# Shaping a nanobody against an antibiotic biosynthesis monooxygenase

A lone arginine stands out in the site we are looking at, one positive charge among mostly greasy side chains. It belongs to our target, an antibiotic biosynthesis monooxygenase from Myxococcia.

Here is the target: MPDSRVRVVARFAVKPEFIDAFIEAARRTMVEPTLGEPGCIEYDLCQDQAEPGRFAMIETWESADALAVHLAQESLQQAVGALMHMAAEPPTVQRLASISSAD

And here is the starting nanobody: QVQLVESGGGLVQVGGSLRLSCVVSGSDDFFDTVGWYRQAPGKRREMVADINVYNWPRYAGSVKGRFTISRDNAKKTSYLQMNNVKPEDTGVYYCRLRDDYDYWGQGTQVTVSS

A model of the two together, with the target as the first chain:
């Protein structure tokens, strides 16, 4: 009955020379595997329309437990590790509760 | 209830190595940044290193290049690998979980001897 869904926004700043490589790697190693995970409702890699090196992963998880399982995946750790050399700034991650969709 | 338990402290010779562990229990998703702080007698507790959920570390200047922080999200555990230790590294080491409540472990003593 209560909405147990968890929203996440992960933000990435990517060095200009790595933008295309980042998109390809993030789609293959983060997006595609995550969409198949139990409890993943939304996992959408978005690019800033004004600053092409800035990205957000827009996420919705069925529960805090589903998010915890995702964050514990060794494949996710490997994927993020491989992306670190492309990053211009440390990635940020924000855990959110929906206000407007909770009814 | 969130609890943090540090381990791995002890006596280590100058130039030696030591690995500290912090096991976190009671956290639903282990999402928050885990930090390591230290306190020498008569001094303020100071940040040593922290690490976000994506394994992006930060280090105090005094330990950069010598210490390595890591975390294992599946085990809800953070590690602090201390290499090339110096006398000024002596102190009680605490882990911290940033959350709605500021959670700290009990601390583990590190003593660097010559």
């Amino acid at each position: 009955m209560p909405d147990s869904r968890v929203r996440v926004v992960a933000r990435f700043a990517v060095k200009p020379e790595f933008i295309d490589a980042f998109i390809e790697a993030a789609r293959r190693t983060m997006v595609e595997p995550t969409l198949g995970e139990p409890g993943c409702i939304e996992y959408d890699l978005c690019q800033d329309q004004a600053e092409p090196g800035r990205f957000a992963m827009i996420e919705t998880w069925e529960s805090a437990d589903a998010l915890a399982v995702h964050l514990a995946q060794e494949s996710l750790q490997q994927a993020v590790g491989a992306l670190m050399h492309m990053a211009a700034e440390p990635p940020t991650v924000q855990r959110l509760a929906s206000i407007s969709s909770a009814d | 209830q969130v609890q943090l338990v540090e381990s791995g402290g002890g006596l280590v010779q100058v130039g030696g190595s030591l690995r500290l562990s912090c096991v976190v229990s009671g956290s639903d998703d282990f999402f928050d940044t885990v930090g390591w702080y230290r306190q020498a007698p008569g001094k303020r507790r100071e940040m040593v290193a922290d690490i976000n959920v994506y394994n992006w570390p930060r280090y105090a200047g005094s330990v950069k290049g010598r210490f390595t922080i890591s975390r294992d999200n599946a085990k809800k555990t953070s590690y602090l690998q201390m290499n090339n230790v110096k006398p000024e590294d002596t102190g009680v080491y605490y882990c911290r979980l940033r959350d709605d409540y500021d959670y700290w472990g009990q601390g583990t003593q590190v003593t660097v001897s010559s």

Every structure and every verdict on binding that follows is predicted by computer, and none is measured. Numbering runs sequentially along each chain, without an antibody scheme.

That arginine is the target's R95, on a strand with V93. At the start, it pairs with the binder's D29 and D32 in CDR1, while F31 lies against it and the target's L71 and V93. In CDR2, V53, Y54 and W56 cover hydrophobic surface, and N52 hydrogen-bonds to the backbone of target P91.

Each step mutates the best binder so far, which we call the reference.

## Step 1: Y54L

The Y54L mutant should bind the target more avidly than the starting design. Tyrosine sits in a pocket formed by the target's A10, F12, V80, P91 and V93. Leucine keeps all but A10, while binder N55 gains target Q77 and framework N73 gains target A72. A compact aliphatic side chain probably lets the loop settle more comfortably. This becomes the reference.

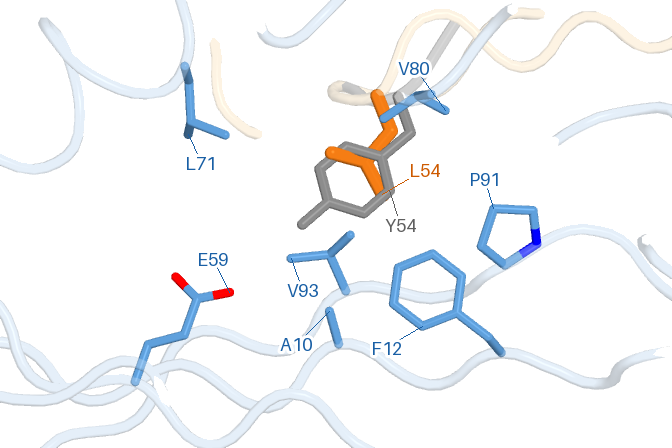
Y54L among target F12, V80, P91 and V93, with the old side chain gray, the new one orange and the target's residues blue. Dashes in these pictures mark polar contacts in a single prediction; the text goes by what most predictions agree on, which may be fewer bonds.

## Step 2: F31M

For the F31M variant, the interface is predicted to bind worse. Methionine keeps phenylalanine's contacts with target L71, V93 and R95 and even adds V8 and L67, though binder N55 loses target Q77. Touching more residues is no guarantee of a better fit: a rigid, flat ring may suit this spot better than a flexible chain. We keep F31.

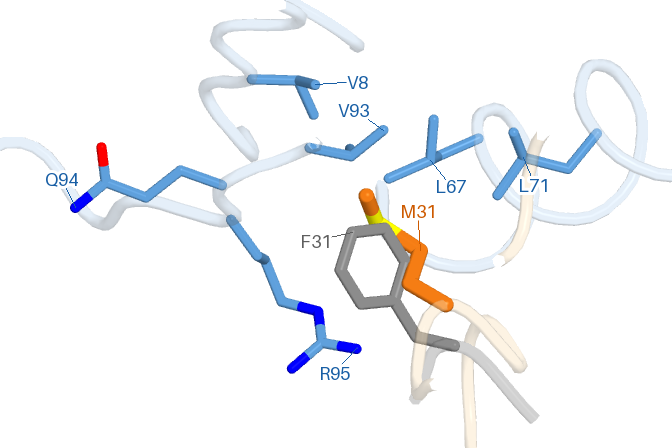
F31M beside target V8, L67, L71, V93 and R95.

## Step 3: D28T/L54I

Following D28T/L54I, this binder is expected to bind less tightly. Isoleucine meets the same pocket residues as leucine, and position 28 has no lasting contact either way. But CDR1 rearranges: D29 loses its salt bridge, and F31 leaves target L71 and V93 as binder F30 moves in. That casts suspicion on D28T, without isolating it. The reference stands.

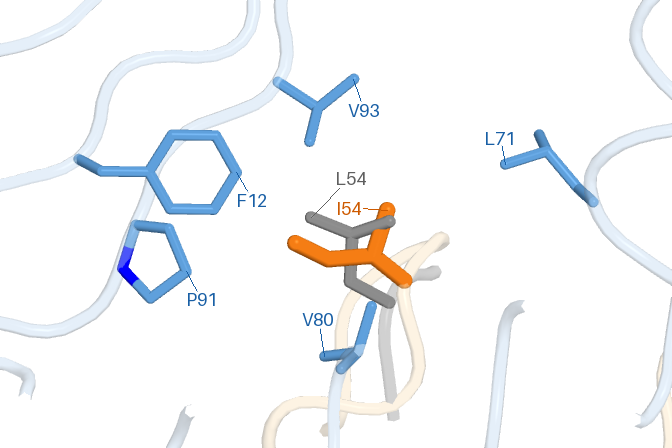
L54I amid target F12, V80, P91 and V93.

## Step 4: F31M/N52S

For F31M/N52S, the computed call is far worse. Methionine again lies against target L71, V93 and R95, while serine gives up asparagine's hydrogen bond to the target's P91 backbone. F31M alone costs less, so N52S seems to add to the damage, perhaps because serine is too short to reach. Neither is kept.

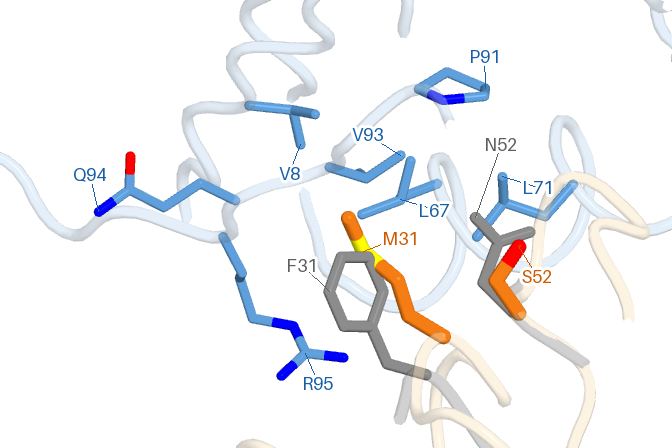
F31M/N52S with target L71, P91, V93 and R95.

## Step 5: D29E/F31Y

The D29E/F31Y mutant should bind far less avidly than the reference. Glutamate preserves the salt bridge to target R95. Tyrosine hydrogen-bonds to that arginine and gains target L67, but loses V93. Binder D28 also ends up near target D65, where like charges repel. Lost packing and repulsion may both contribute, and we drop the pair.

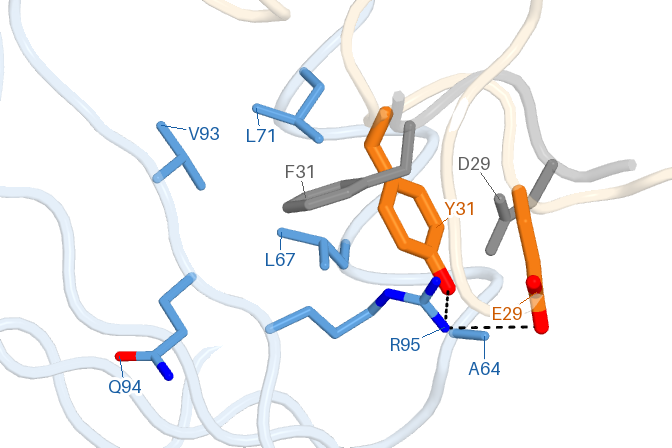
D29E/F31Y near target L67, L71, V93 and R95.

## Step 6: D29S/V53N

For the D29S/V53N variant, predicted binding is far worse. The model cannot place this binder reliably, so we have no new contacts to read. Serine removes the charge that paired with target R95, and asparagine puts a polar amide where valine touched target L71 and V93. Either could be costly, and neither goes forward.

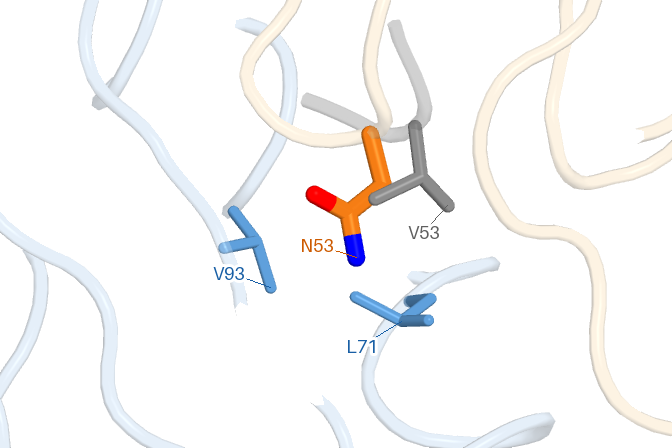
V53N with target L71 and V93.

## Step 7: N52S/P57T

Following N52S/P57T, we expect much weaker binding. Serine again loses the bond to the target's P91 backbone, and binder L54 slips off that proline too. Threonine only grazes target M84, where P57 rests in the reference, and may also loosen the loop. Binder D100 gains a salt bridge to target R95, apparently too little to compensate. The reference is unchanged.

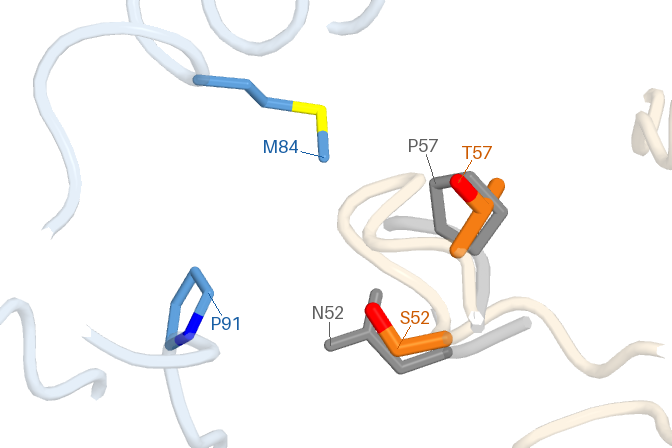
N52S/P57T next to target M84 and P91.

## Step 8: F31M/L54V

For F31M/L54V, the prediction is far worse. Methionine behaves much as in step 2, while valine holds target V80 and P91 but loses F12 and V93. Since the drop exceeds that of F31M alone, valine is probably too small to fill the pocket. We discard both.

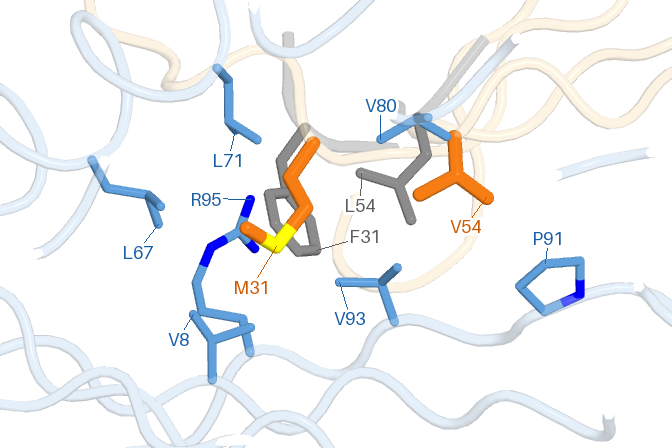
F31M/L54V with target L71, V80, P91, V93 and R95.

## Step 9: D29A/W56Y

The D29A/W56Y mutant should bind less avidly. Alanine cannot pair with target R95, although binder D28 and D100 take over that role. Tyrosine keeps tryptophan's contacts with target M84, P90 and P91 but misses A87, and binder F31 loses target V93. Thinner hydrophobic coverage is a plausible cause, and the reference stays.

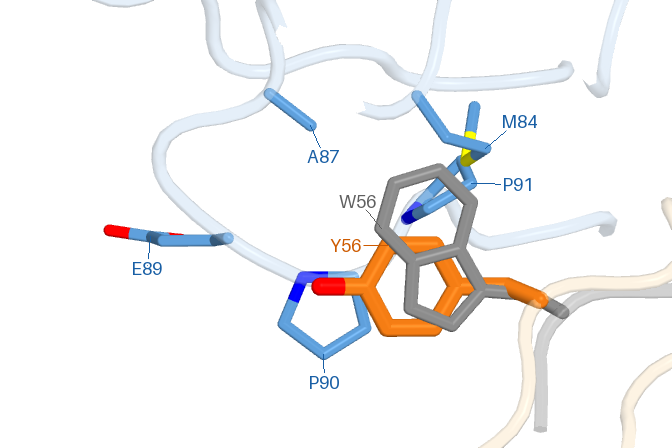
W56Y against target M84, A87, P90 and P91.

## Step 10: L54I/R58E

For the L54I/R58E variant, the interface is predicted to bind better. Isoleucine retains leucine's contacts with target F12, V80, P91 and V93. Arginine at 58 has no stable partner, whereas glutamate rests against target P90. That contact may help, as may isoleucine's branched shape, but we cannot divide the credit. Both enter the new reference.

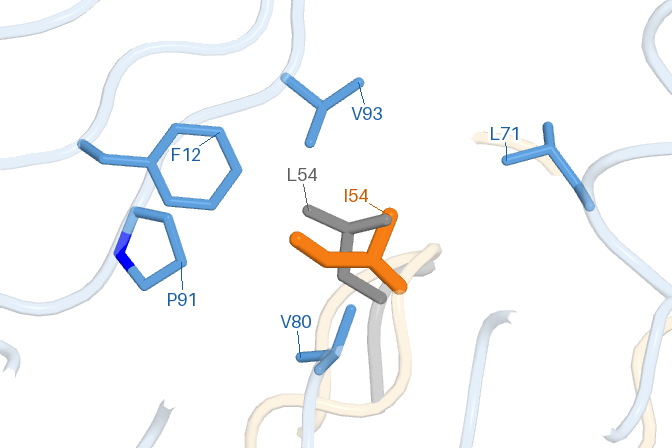
L54I within the pocket of target F12, V80, P91 and V93.

## Step 11: N52Q/I54Y

Following N52Q/I54Y, this binder should bind far less tightly. Glutamine keeps the backbone bond to target P91 and adds packing there. Tyrosine regains target A10 but loses P91, while binder N55 and P57 come away from target Q77 and M84. The larger side chains may be shifting CDR2 out of position. We keep neither.

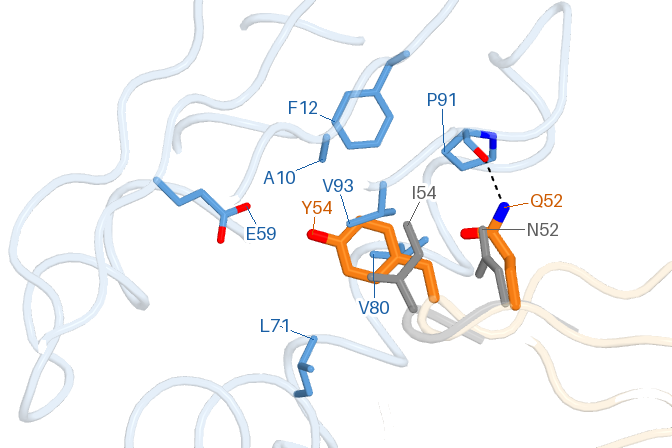
N52Q/I54Y with target A10, F12, V80, P91 and V93.

## Step 12: I54F/E58I

For I54F/E58I, the modelled outcome is far worse. Phenylalanine loses target F12, and isoleucine at 58 gives up glutamate's contact with target P90. Binder N55 and P57 lose their partners again. Because this ring has no hydroxyl, the recurrence points toward bulk or shape at 54, though E58I may contribute. The reference holds.

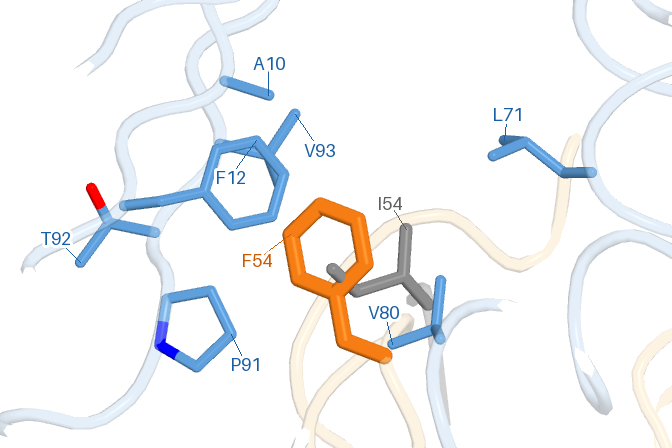
I54F with target F12, V80, P91 and V93.

## Step 13: D28T/I54L

The D28T/I54L mutant should bind far less avidly. Leucine touches the same pocket residues as isoleucine, and T28 finds no partner. Yet step 3 repeats itself: D29 lets go of target R95, and F30 moves in as F31 leaves target L71 and V93. The shared mutation is D28T, so aspartate probably helps shape CDR1 without needing to touch the target. Both mutations are dropped.

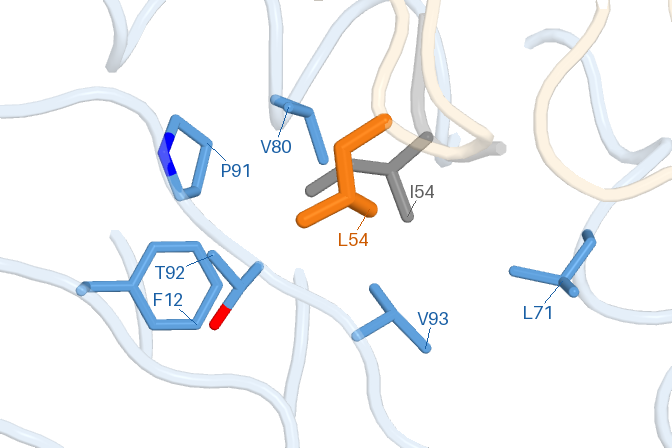
I54L amid target F12, V80, P91 and V93.

## Step 14: F31Y/I54F

For the F31Y/I54F variant, binding is expected to be far worse. Tyrosine trades target R95 for V8 and L67. Phenylalanine keeps the pocket contacts and adds target A10 and T92. However, binder N55 loses target Q77, and framework N73 loses its hydrogen bond to the target's L71 backbone. The larger residues seem to gain contacts at their neighbors' expense, and we pass on them.

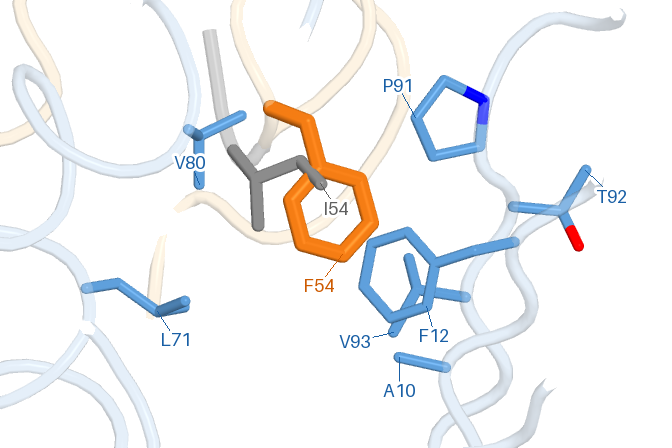
I54F among target A10, F12, V80, P91, T92 and V93.

## Step 15: W56H

Following W56H, the binder is predicted to hold on far less tightly. Tryptophan spans target V80, M84, A87, P90 and P91, while histidine reaches only the prolines. Binder P57 also loses target M84. This single mutation gives us a clean comparison, and it suggests that a small, polar ring cannot cover so broad and greasy a patch. W56 stays.

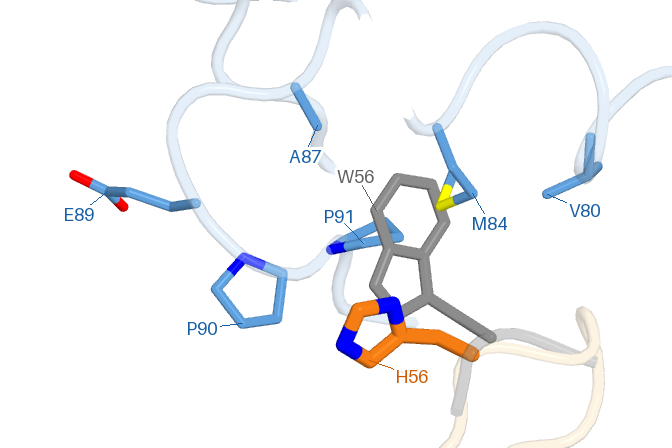
W56H with target V80, M84, A87, P90 and P91.

## Step 16: D29T/P57Y

For D29T/P57Y, the computed call is worse. Threonine merely brushes target R95, where aspartate forms a salt bridge. Tyrosine lies against target M84, just as proline does. The missing charge pair is the visible loss, though giving up proline's stiffness could matter too. We stay with the reference.

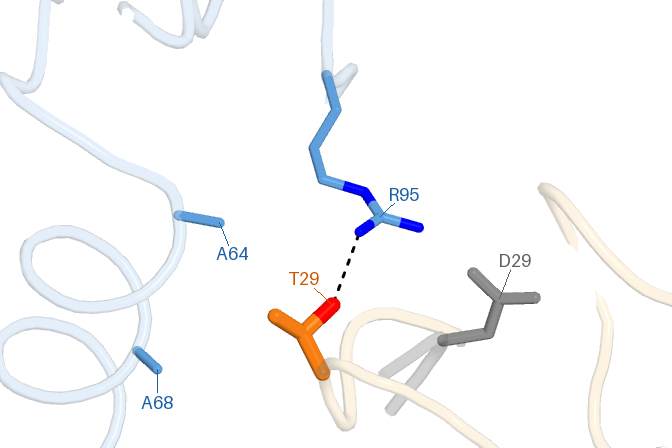
D29T near target A64, A68 and R95, with the old binder laid onto the new pose.

## Step 17: D32G/N55Y

The D32G/N55Y mutant should bind more avidly than the reference. D32 has no persistent target contact by now, and glycine makes none either. Asparagine at 55 touches only target Q77, whereas tyrosine also lies against L76 and hydrogen-bonds to the L71 backbone. Binder I54 does lose target V80. Tyrosine is the likelier source of the gain, although glycine may help by changing the shape of CDR1. Both are kept.

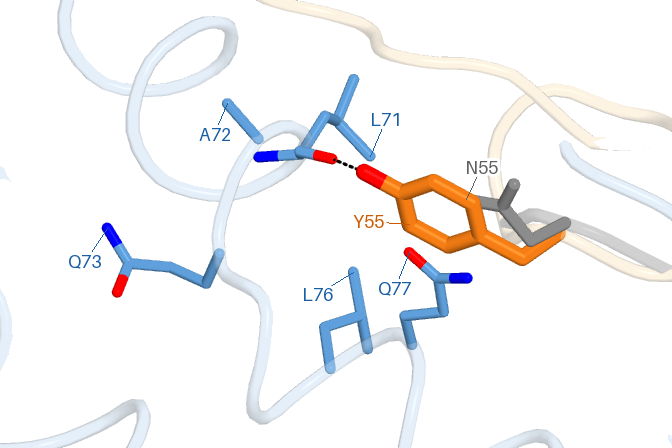
N55Y beside target L71, A72, Q73, L76 and Q77.

## What this target wants

Our best design carries D32G/Y54I/N55Y/R58E. Its interface is modelled with confidence, and it is predicted to bind far better than the start.

Here is its sequence: QVQLVESGGGLVQVGGSLRLSCVVSGSDDFFGTVGWYRQAPGKRREMVADINVIYWPEYAGSVKGRFTISRDNAKKTSYLQMNNVKPEDTGVYYCRLRDDYDYWGQGTQVTVSS

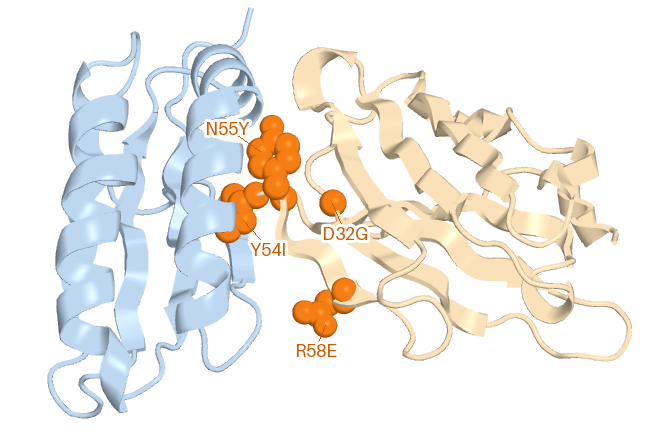
The final complex, with the target pale blue, the binder pale orange and side chains that differ from the start shown as orange spheres.

The predictions favor a hydrophobic CDR2 with carefully sized side chains. Position 54 prefers leucine or isoleucine against target F12, P91 and V93, and position 56 wants tryptophan across target V80, M84, A87 and the prolines. Valine at 53 and proline at 57 complete that surface. In CDR1, phenylalanine at 31 suits target L71, V93 and R95.

Around this packing, the favored designs place polar anchors. Binder N52 bonds to the target's P91 backbone, Y55 and N73 bond to its L71 backbone, and D29 pairs with R95, joined at the end by D99 from CDR3. Glycine at 32 and glutamate at 58 arrive in improved designs, but their own value remains uncertain.

The predictions argue against aromatic rings or valine at 54, smaller rings at 56, and methionine or tyrosine at 31. They also discourage serine at 52 and losing the aspartates at 28 and 29. The evidence is firmest for positions 31, 54 and 56, where single mutations let us see one change at a time.